Mutating a minibinder against a protein-tyrosine-phosphatase

The target was a protein-tyrosine-phosphatase from Comamonadaceae.

Target sequence: MRNILMVCTANICRSPMAQIVATQVAQRRGLDRGLRIDSAGTHATKGAPQPDSRAKLALEKRGYKVKKGRSRKVETKDFERFDLILAMDQTNLSTLHALCPAQYHHKLELFLASAQPDVHANEVPDPYYGSAQGFERVLDLCEAGVDALLSRLG

Starting binder sequence: GLSSYLSDLGEDEEYRFAIRAEIKSLEKDIKNMYEALENNEYSEEEKEAIREALEIYIEMYEELKEEEKQ

This is the structural model for those sequences.
């Protein structure tokens, strides 16, 4: 069993997109046995908002199914429960490191770390600029990062 | 208590640094969202999505600023 947590700041754009891509690409490739993929934010609001509508639109245009979900904050027990915790950017990683018990620090990585050098990007930028191109770029990076992740997991 | 406070000093410094970095990142994000709302390149639907994201980010920013003062 491999439990993977995708983490961004608010859990409304980048980490839900990475979770959805990883889950469905793994399923399409027959690599989903013993694989559980979830997402969370370093912070969250009390409203537990749904994924951003622009993120949903970008995903659906590429044939991904987007179910309703609720954003949530990383909890202390996540560091024990997940085997790999993938931060979308360095700020997310630093926050996770500060929250994470030292015995679990080895679980923390940047999401794109395994995609180097092919991707030429270390981080998935927050697409809050609002343009469709921003969400398309995030989705490109999610797909590249997921390809590398699944190859690594075997 | 006081004993817990003293034992957490080094970890508290790392966490406070992380909080300050996130506040700085959110300030940049919020500024960029306000600028995007003035930009004619975005549709009204995109601007409404930006307004929704902005509300979420401002709430997170305010919570982090309050925690920073603690």
């Amino acid at each position: 069993m491999r439990n993977i947590l995708m983490v961004c700041t608010a859990n409304i754009c980048r980490s839900p997109m990475a979770q959805i891509v990883a889950t469905q690409v793994a399923q399409r490739r027959g690599l989903d046995r013993g694989l559980r993929i979830d997402s969370a934010g370093t912070h969250a609001t009390k409203g537990a908002p749904q994924p951003d509508s622009r993120a949903k639109l970008a995903l659906e245009k590429r044939g991904y199914k987007v179910k309703k979900g609720r954003s949530r904050k990383v909890e202390t027990k996540d560091f024990e429960r997940f085997d790999l915790i993938l931060a979308m950017d360095q700020t997310n990683l630093s926050t996770l490191h500060a929250l994470c018990p030292a015995q679990y620090h080895h679980k923390l990585e940047l999401f794109l770390a395994s995609a180097q050098p092919d991707v030429h990007a270390n981080e998935v930028p927050d697409p809050y600029y609002g343009s469709a191109q921003g969400f398309e770029r995030v989705l490109d990076l999610c797909e590249a990062g997921v390809d590398a992740l699944l190859s690594r997991l075997g | 208590g006081l004993s817990s406070y003293l034992s957490d000093l080094g970890e508290d410094e790392e966490y406070r640094f992380a909080i300050r970095a996130e506040i700085k990142s959110l300030e940049k994000d919020i500024k960029n969202m306000y600028e995007a709302l003035e930009n004619n390149e975005y549709s009204e639907e995109e601007k409404e999505a930006i307004r929704e994201a902005l509300e979420i980010y401002i709430e997170m920013y305010e919570e982090l600023k309050e925690e920073e003062k603690q």

All structures and effects on binding were predicted by computer modelling rather than measured.

1. With the mutation A21L, the binder's engagement with the target was predicted to stay about the same. Ala21, in the binder's first helix, only grazed target Thr91, and the larger leucine did no more. The starting design was retained.

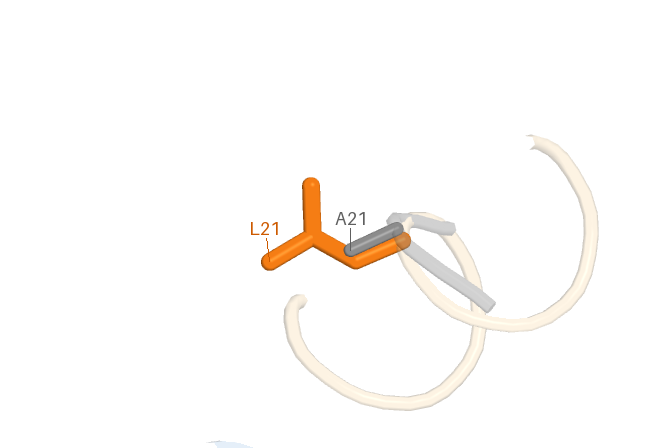
Close-up of A21L, with no target residue near enough to be drawn; close-ups show the old side chain in gray, the new one in orange and target residues in blue. Dashes in these pictures mark polar contacts in a single prediction; the text counts only contacts that most of the models share.

2. When I56A was tried, modelled binding dropped sharply. Ile56, in the binder's second helix, had rested against target Ile12 and Pro49, and the mutant could not be placed reliably on the target. Alanine was probably too short to cover this nonpolar patch, and Ile56 stayed.

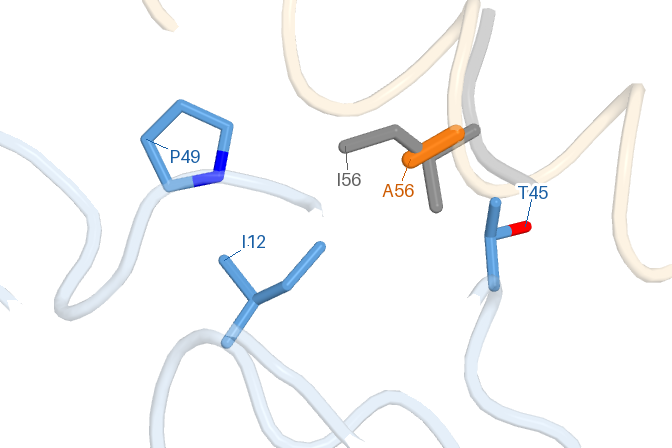
I56A beside target Ile12, Thr45 and Pro49.

3. The next mutation was N32V, and the predicted outcome was a decline in binding. Asn32, in the first helix, had lain against target Tyr128 and Tyr129 and hydrogen-bonded to the former. Valine kept only the Tyr129 contact, and binder Tyr42 lost its bond to that residue's backbone. New packing elsewhere on Tyr128 apparently did not repay these polar losses, and the mutant was set aside.

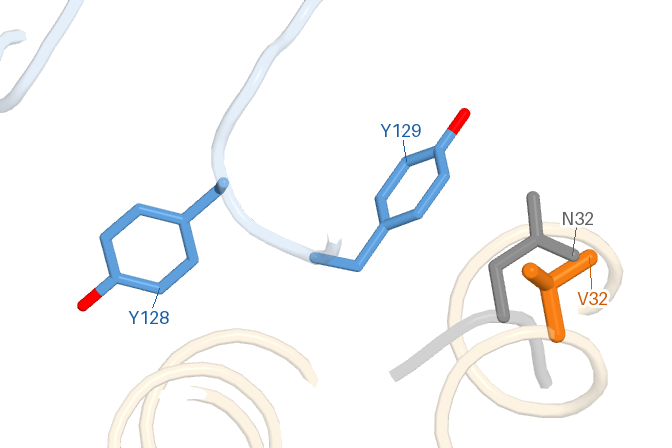
N32V with target Tyr128 and Tyr129.

4. If the binder took on A18H, its engagement was expected to be severely impaired. Ala18, in the first helix, sat against Thr95 in a target helix, and no dependable complex emerged with histidine. The ring probably needed more room than the two helices left, so alanine was kept.

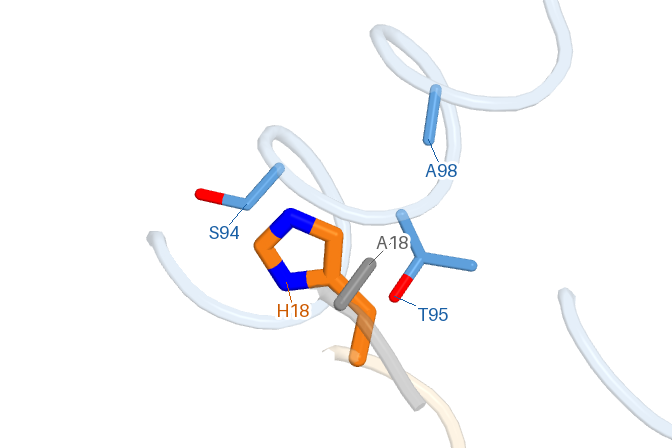
A18H facing target Ser94, Thr95 and Ala98.

5. D29L and M60E were tried together, and computed binding fell steeply. Binder Asp29 had hydrogen-bonded to target Tyr128 near Asp126, while Met60, in the second helix, had nestled against target Thr9, Ala10 and His43. The mutant had no trustworthy bound arrangement and was discarded. Burying a charge in place of methionine could have been costly, but the effects of the two mutations were not separated.

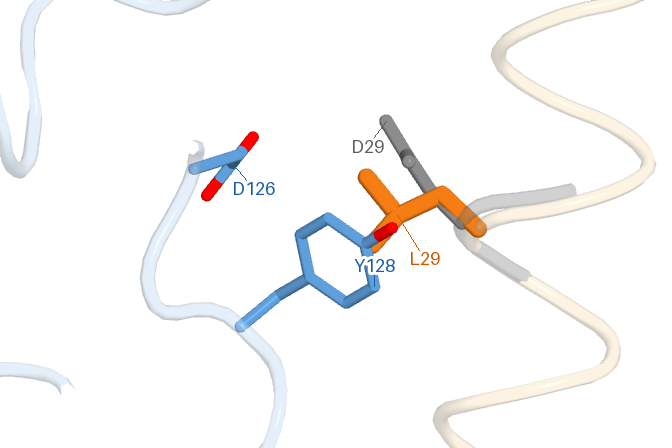
D29L near target Asp126 and Tyr128, with the mutant laid onto the earlier design's pose.

6. The mutation I56V was made, with essentially no change in predicted binding. Isoleucine's packing against target Ile12 and Pro49 gave way to light contacts with Ala10, Ile12, Thr45 and Ala48. Set beside the alanine result, this suggested that a branched nonpolar side chain could lose one carbon here, but not three. Ile56 was retained.

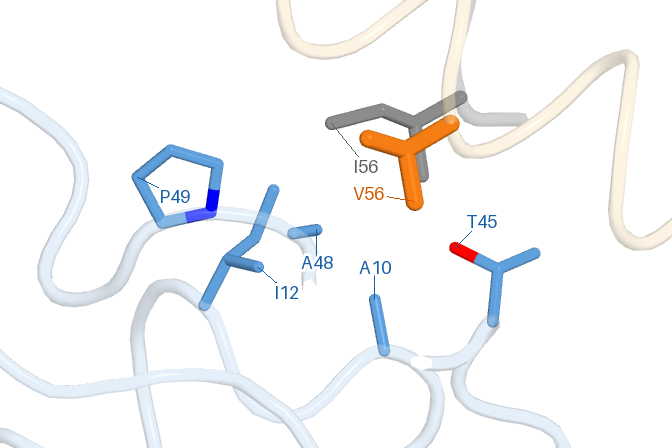
I56V among target Ala10, Ile12, Thr45, Ala48 and Pro49.

7. With E14D, engagement was predicted to weaken. Glu14, in the first helix, had hydrogen-bonded to target His97 and lain against both His97 and Ala98, whereas aspartate merely brushed Ala98. The charge was unchanged, so the shorter reach was the likely cause. Glu14 stayed.

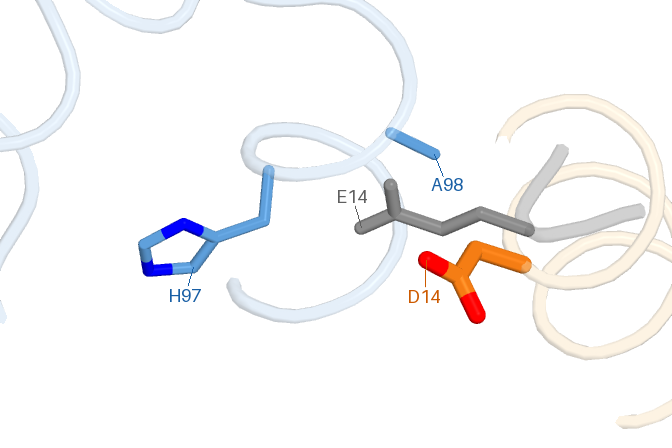
E14D beside target His97 and Ala98.

8. When D29I was tried, modelled binding held roughly steady. Isoleucine removed a first-helix negative charge from beside target Asp126 and still touched Tyr128. However, the hydrogen bond to Tyr128 disappeared, as did the one from binder Tyr42 to the target backbone. Relief of repulsion may have been offset by these losses, and the mutation was not adopted.

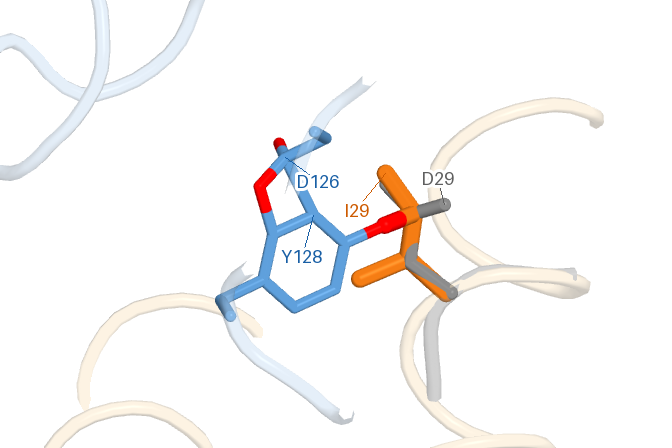
D29I with target Asp126 and Tyr128.

9. The binder received I50T, and the predicted outcome was an improvement. Ile50, in the second helix, had leaned on target Gly130; threonine instead hydrogen-bonded to target Arg54. Binder Ala53 and Tyr57 also settled against target Tyr128. A small hydroxyl-bearing side chain plausibly suited the polar surroundings of the arginine, and this mutant became the best design so far.

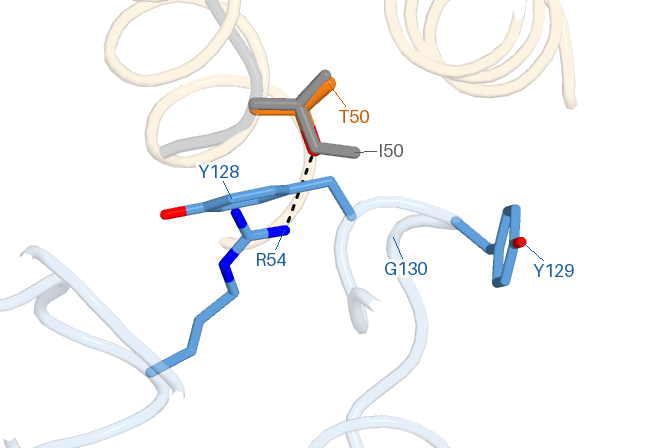
I50T with target Arg54, Tyr128, Tyr129 and Gly130.

10. If that design also took on D29S, engagement was expected to be enhanced. Serine turned a close approach of like charges into a hydrogen bond with target Asp126. Binder Tyr57 gained packing against Asp126, and binder Tyr42 traded a contact with target Ser131 for a bond to the Gly130 backbone. Since isoleucine had earlier removed the charge without benefit, serine's hydroxyl or small size probably mattered. D29S was carried forward with I50T.

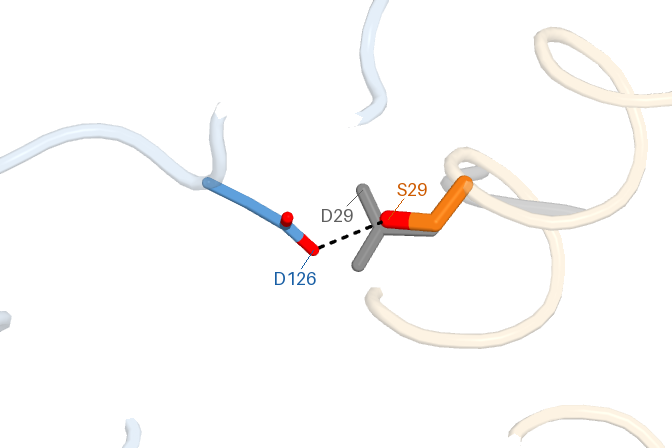
D29S next to target Asp126.

11. A53F was tried next, and binding dropped heavily in the model. Ala53, in the second helix, had fitted against target Tyr128, but phenylalanine met target Ile12 instead. Binder Ile56 and Tyr57 lost their respective contacts with target Pro49 and Tyr128, and Tyr42 lost its bond to target Gly130. The ring seemed to displace its neighbours, and it was rejected.

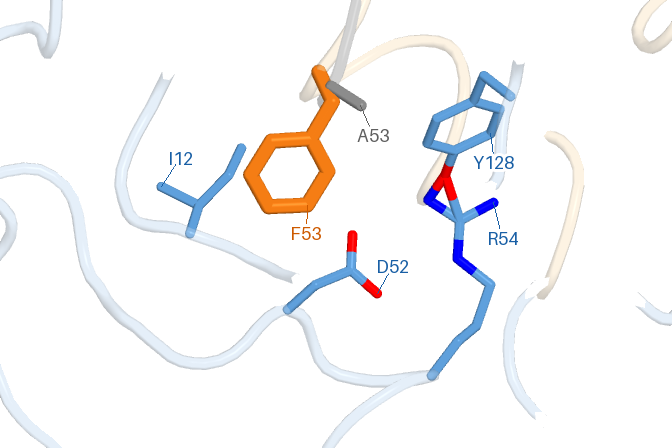
A53F among target Ile12, Asp52, Arg54 and Tyr128.

12. The mutation L64Q was introduced, and the computed result was weaker binding. Leu64, in the second helix, had lain against target His43. Glutamine kept that contact and added a hydrogen bond, but binder Ala18 no longer packed against target Thr95. The new bond may not have covered that loss and the cost of taking an amide out of water. Leucine was kept.

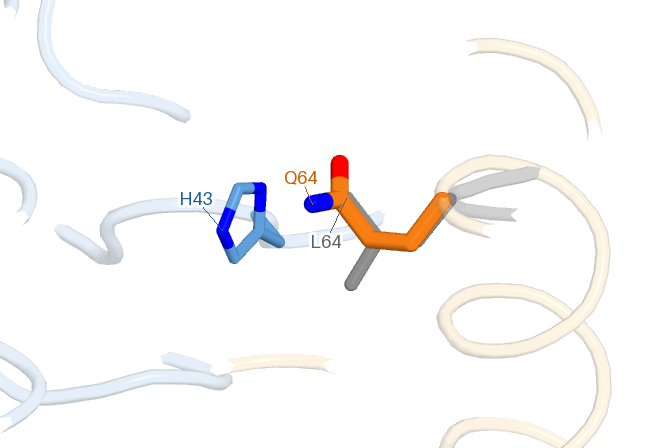
L64Q beside target His43.

13. With A18K, engagement was predicted to be greatly impaired. Alanine had fitted against target Thr95, whereas the lysine mutant found no convincing position on the target. As with histidine, crowding was the likely explanation, and the mutation was dropped.

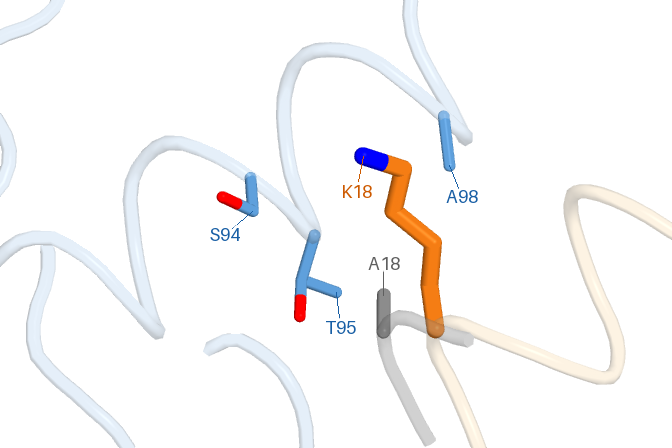
A18K facing target Ser94, Thr95 and Ala98.

14. When E14K was tried, modelled binding fell. Lysine lost glutamate's hydrogen bond and packing with target His97 and only skimmed Ala98, from which binder Tyr15 also withdrew. Together with the aspartate result, this suggested a need for a hydrogen-bond acceptor of sufficient length. Glu14 again stayed.

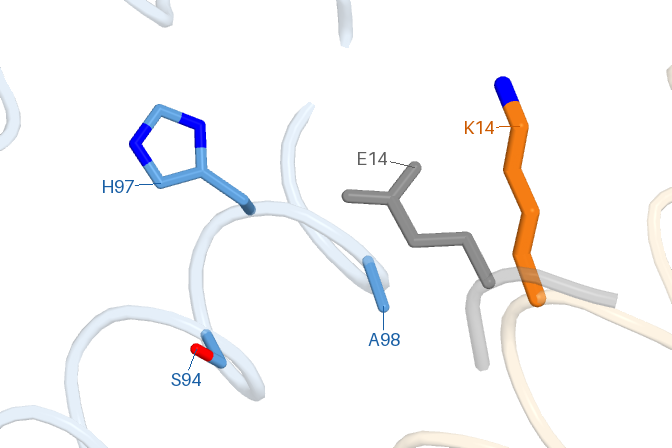
E14K with target Ser94, His97 and Ala98.

15. The next mutant carried A21S, and the predicted outcome was little change. Serine, like alanine and leucine, made only glancing contact with target Thr91, so the position appeared to lie at the tolerant rim of the interface. The best design so far was unchanged.

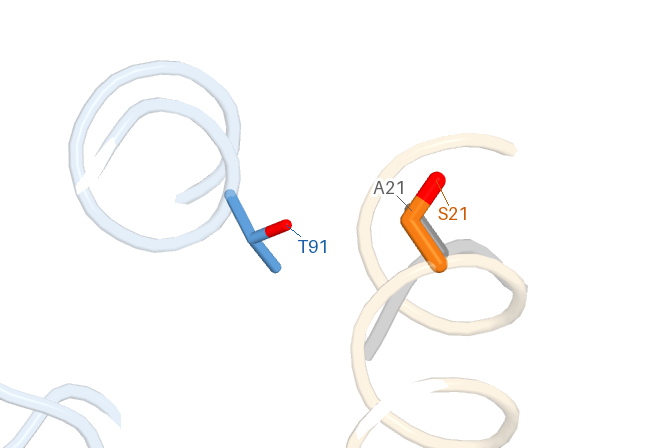
A21S near target Thr91.

16. If the binder took on both E14L and Y57F, engagement was expected to suffer greatly. Leucine touched target Ala98 but gave up His97. Phenylalanine, in the second helix, still met target Tyr128 but lost tyrosine's hydrogen bond and packing with Asp126. Each mutation removed a polar link, so neither could be blamed alone, and neither was kept.

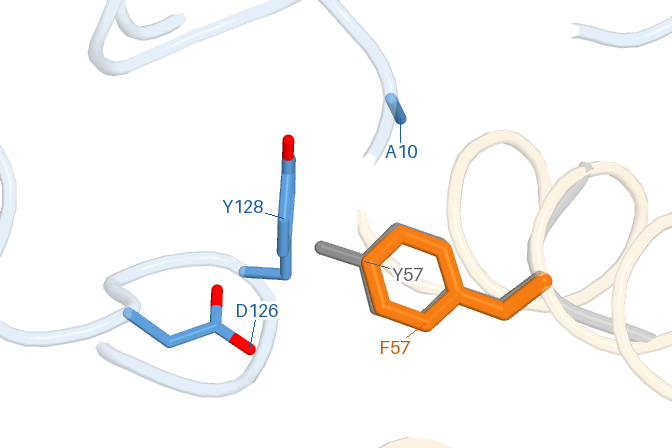
Y57F with target Ala10, Asp126 and Tyr128.

17. E46L was tried, and computed binding stayed about level. Glu46, in the second helix, had scarcely reached target Arg54 and Ala132, while leucine lay against Arg54. Elsewhere, binder Glu22 gained a bond to target Thr9 and binder Tyr42 lost its bond to Gly130. The gains and losses may have cancelled, and glutamate remained.

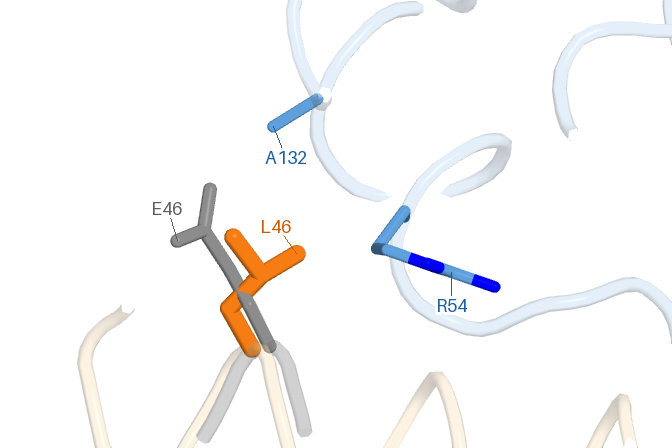
E46L near target Arg54 and Ala132.

18. The mutation A18G was made, and the predicted outcome was a large decline. Without alanine's methyl group, the residue hardly reached target Thr95. Glycine also tends to destabilize helices, which may have compounded the loss. Alanine, which had fared better than both larger and smaller residues, was retained.

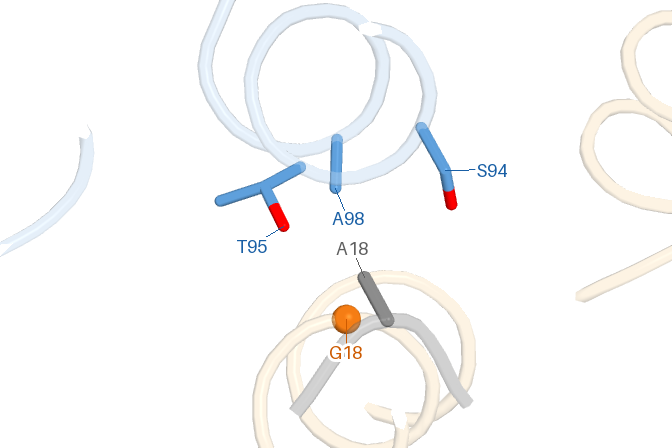
A18G facing target Ser94, Thr95 and Ala98.

19. With N32S and E59P together, engagement was predicted to be enhanced. In the best design so far, Asn32 only rested against target Tyr129; serine kept that contact and hydrogen-bonded to the backbone of Tyr128 and Gly130. Proline, in the second helix, gave up Glu59's contact with target Thr45 and found no steady replacement. Binder Glu46 formed a salt bridge with target Arg54 as Thr50 lost its bond there, and binder Glu22 gained a bond to target Thr9. The new polar links offered a plausible explanation, but neither mutation was tested alone. Both were kept.

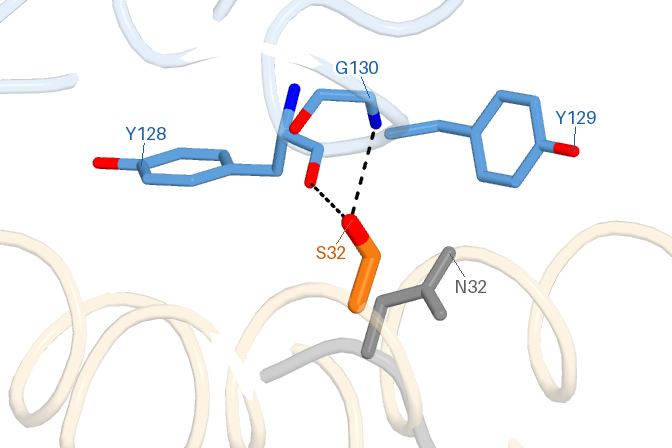
N32S beside target Tyr128, Tyr129 and Gly130.

The best design overall carried D29S, N32S, I50T and E59P, and was predicted to bind far better than the starting design, with a confidently modelled interface.

Final binder sequence: GLSSYLSDLGEDEEYRFAIRAEIKSLEKSIKSMYEALENNEYSEEEKEATREALEIYIPMYEELKEEEKQ

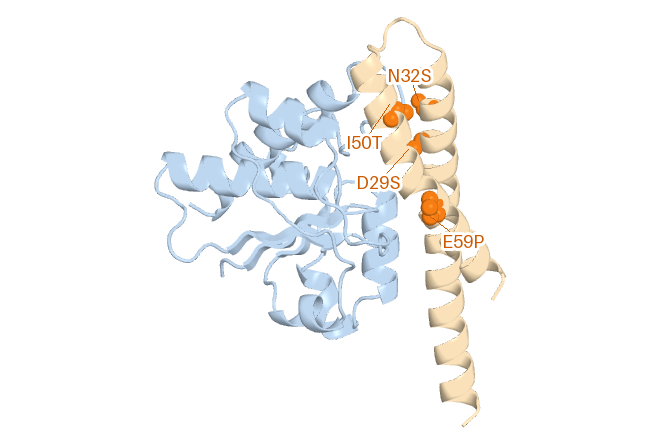
The whole final complex, with the target in pale blue, the binder in pale orange and the side chains that differ from the start as orange spheres.

Along the target loop from Asp126 to Gly130 and at Arg54, the predictions favored small polar side chains on the binder: serine at 29, threonine at 50 and, in the company of Pro59, serine at 32. They also favored retaining Glu14, which reached target His97. Binder Tyr57 bonded to target Asp126, although its contribution was never isolated, and binder Glu22 and Tyr42 supplied further hydrogen bonds but were never mutated.

At the nonpolar contacts, the predictions favored a close match in size: alanine at binder positions 18 and 53, isoleucine or valine at 56, leucine at 64 and, less certainly, methionine at 60. Positions 21 and 46 tolerated the replacements tried. The changes to avoid, by these predictions, were added bulk at 18 or 53, glycine at 18, alanine at 56, valine at 32, glutamine at 64, and a shorter or positively charged side chain at 14.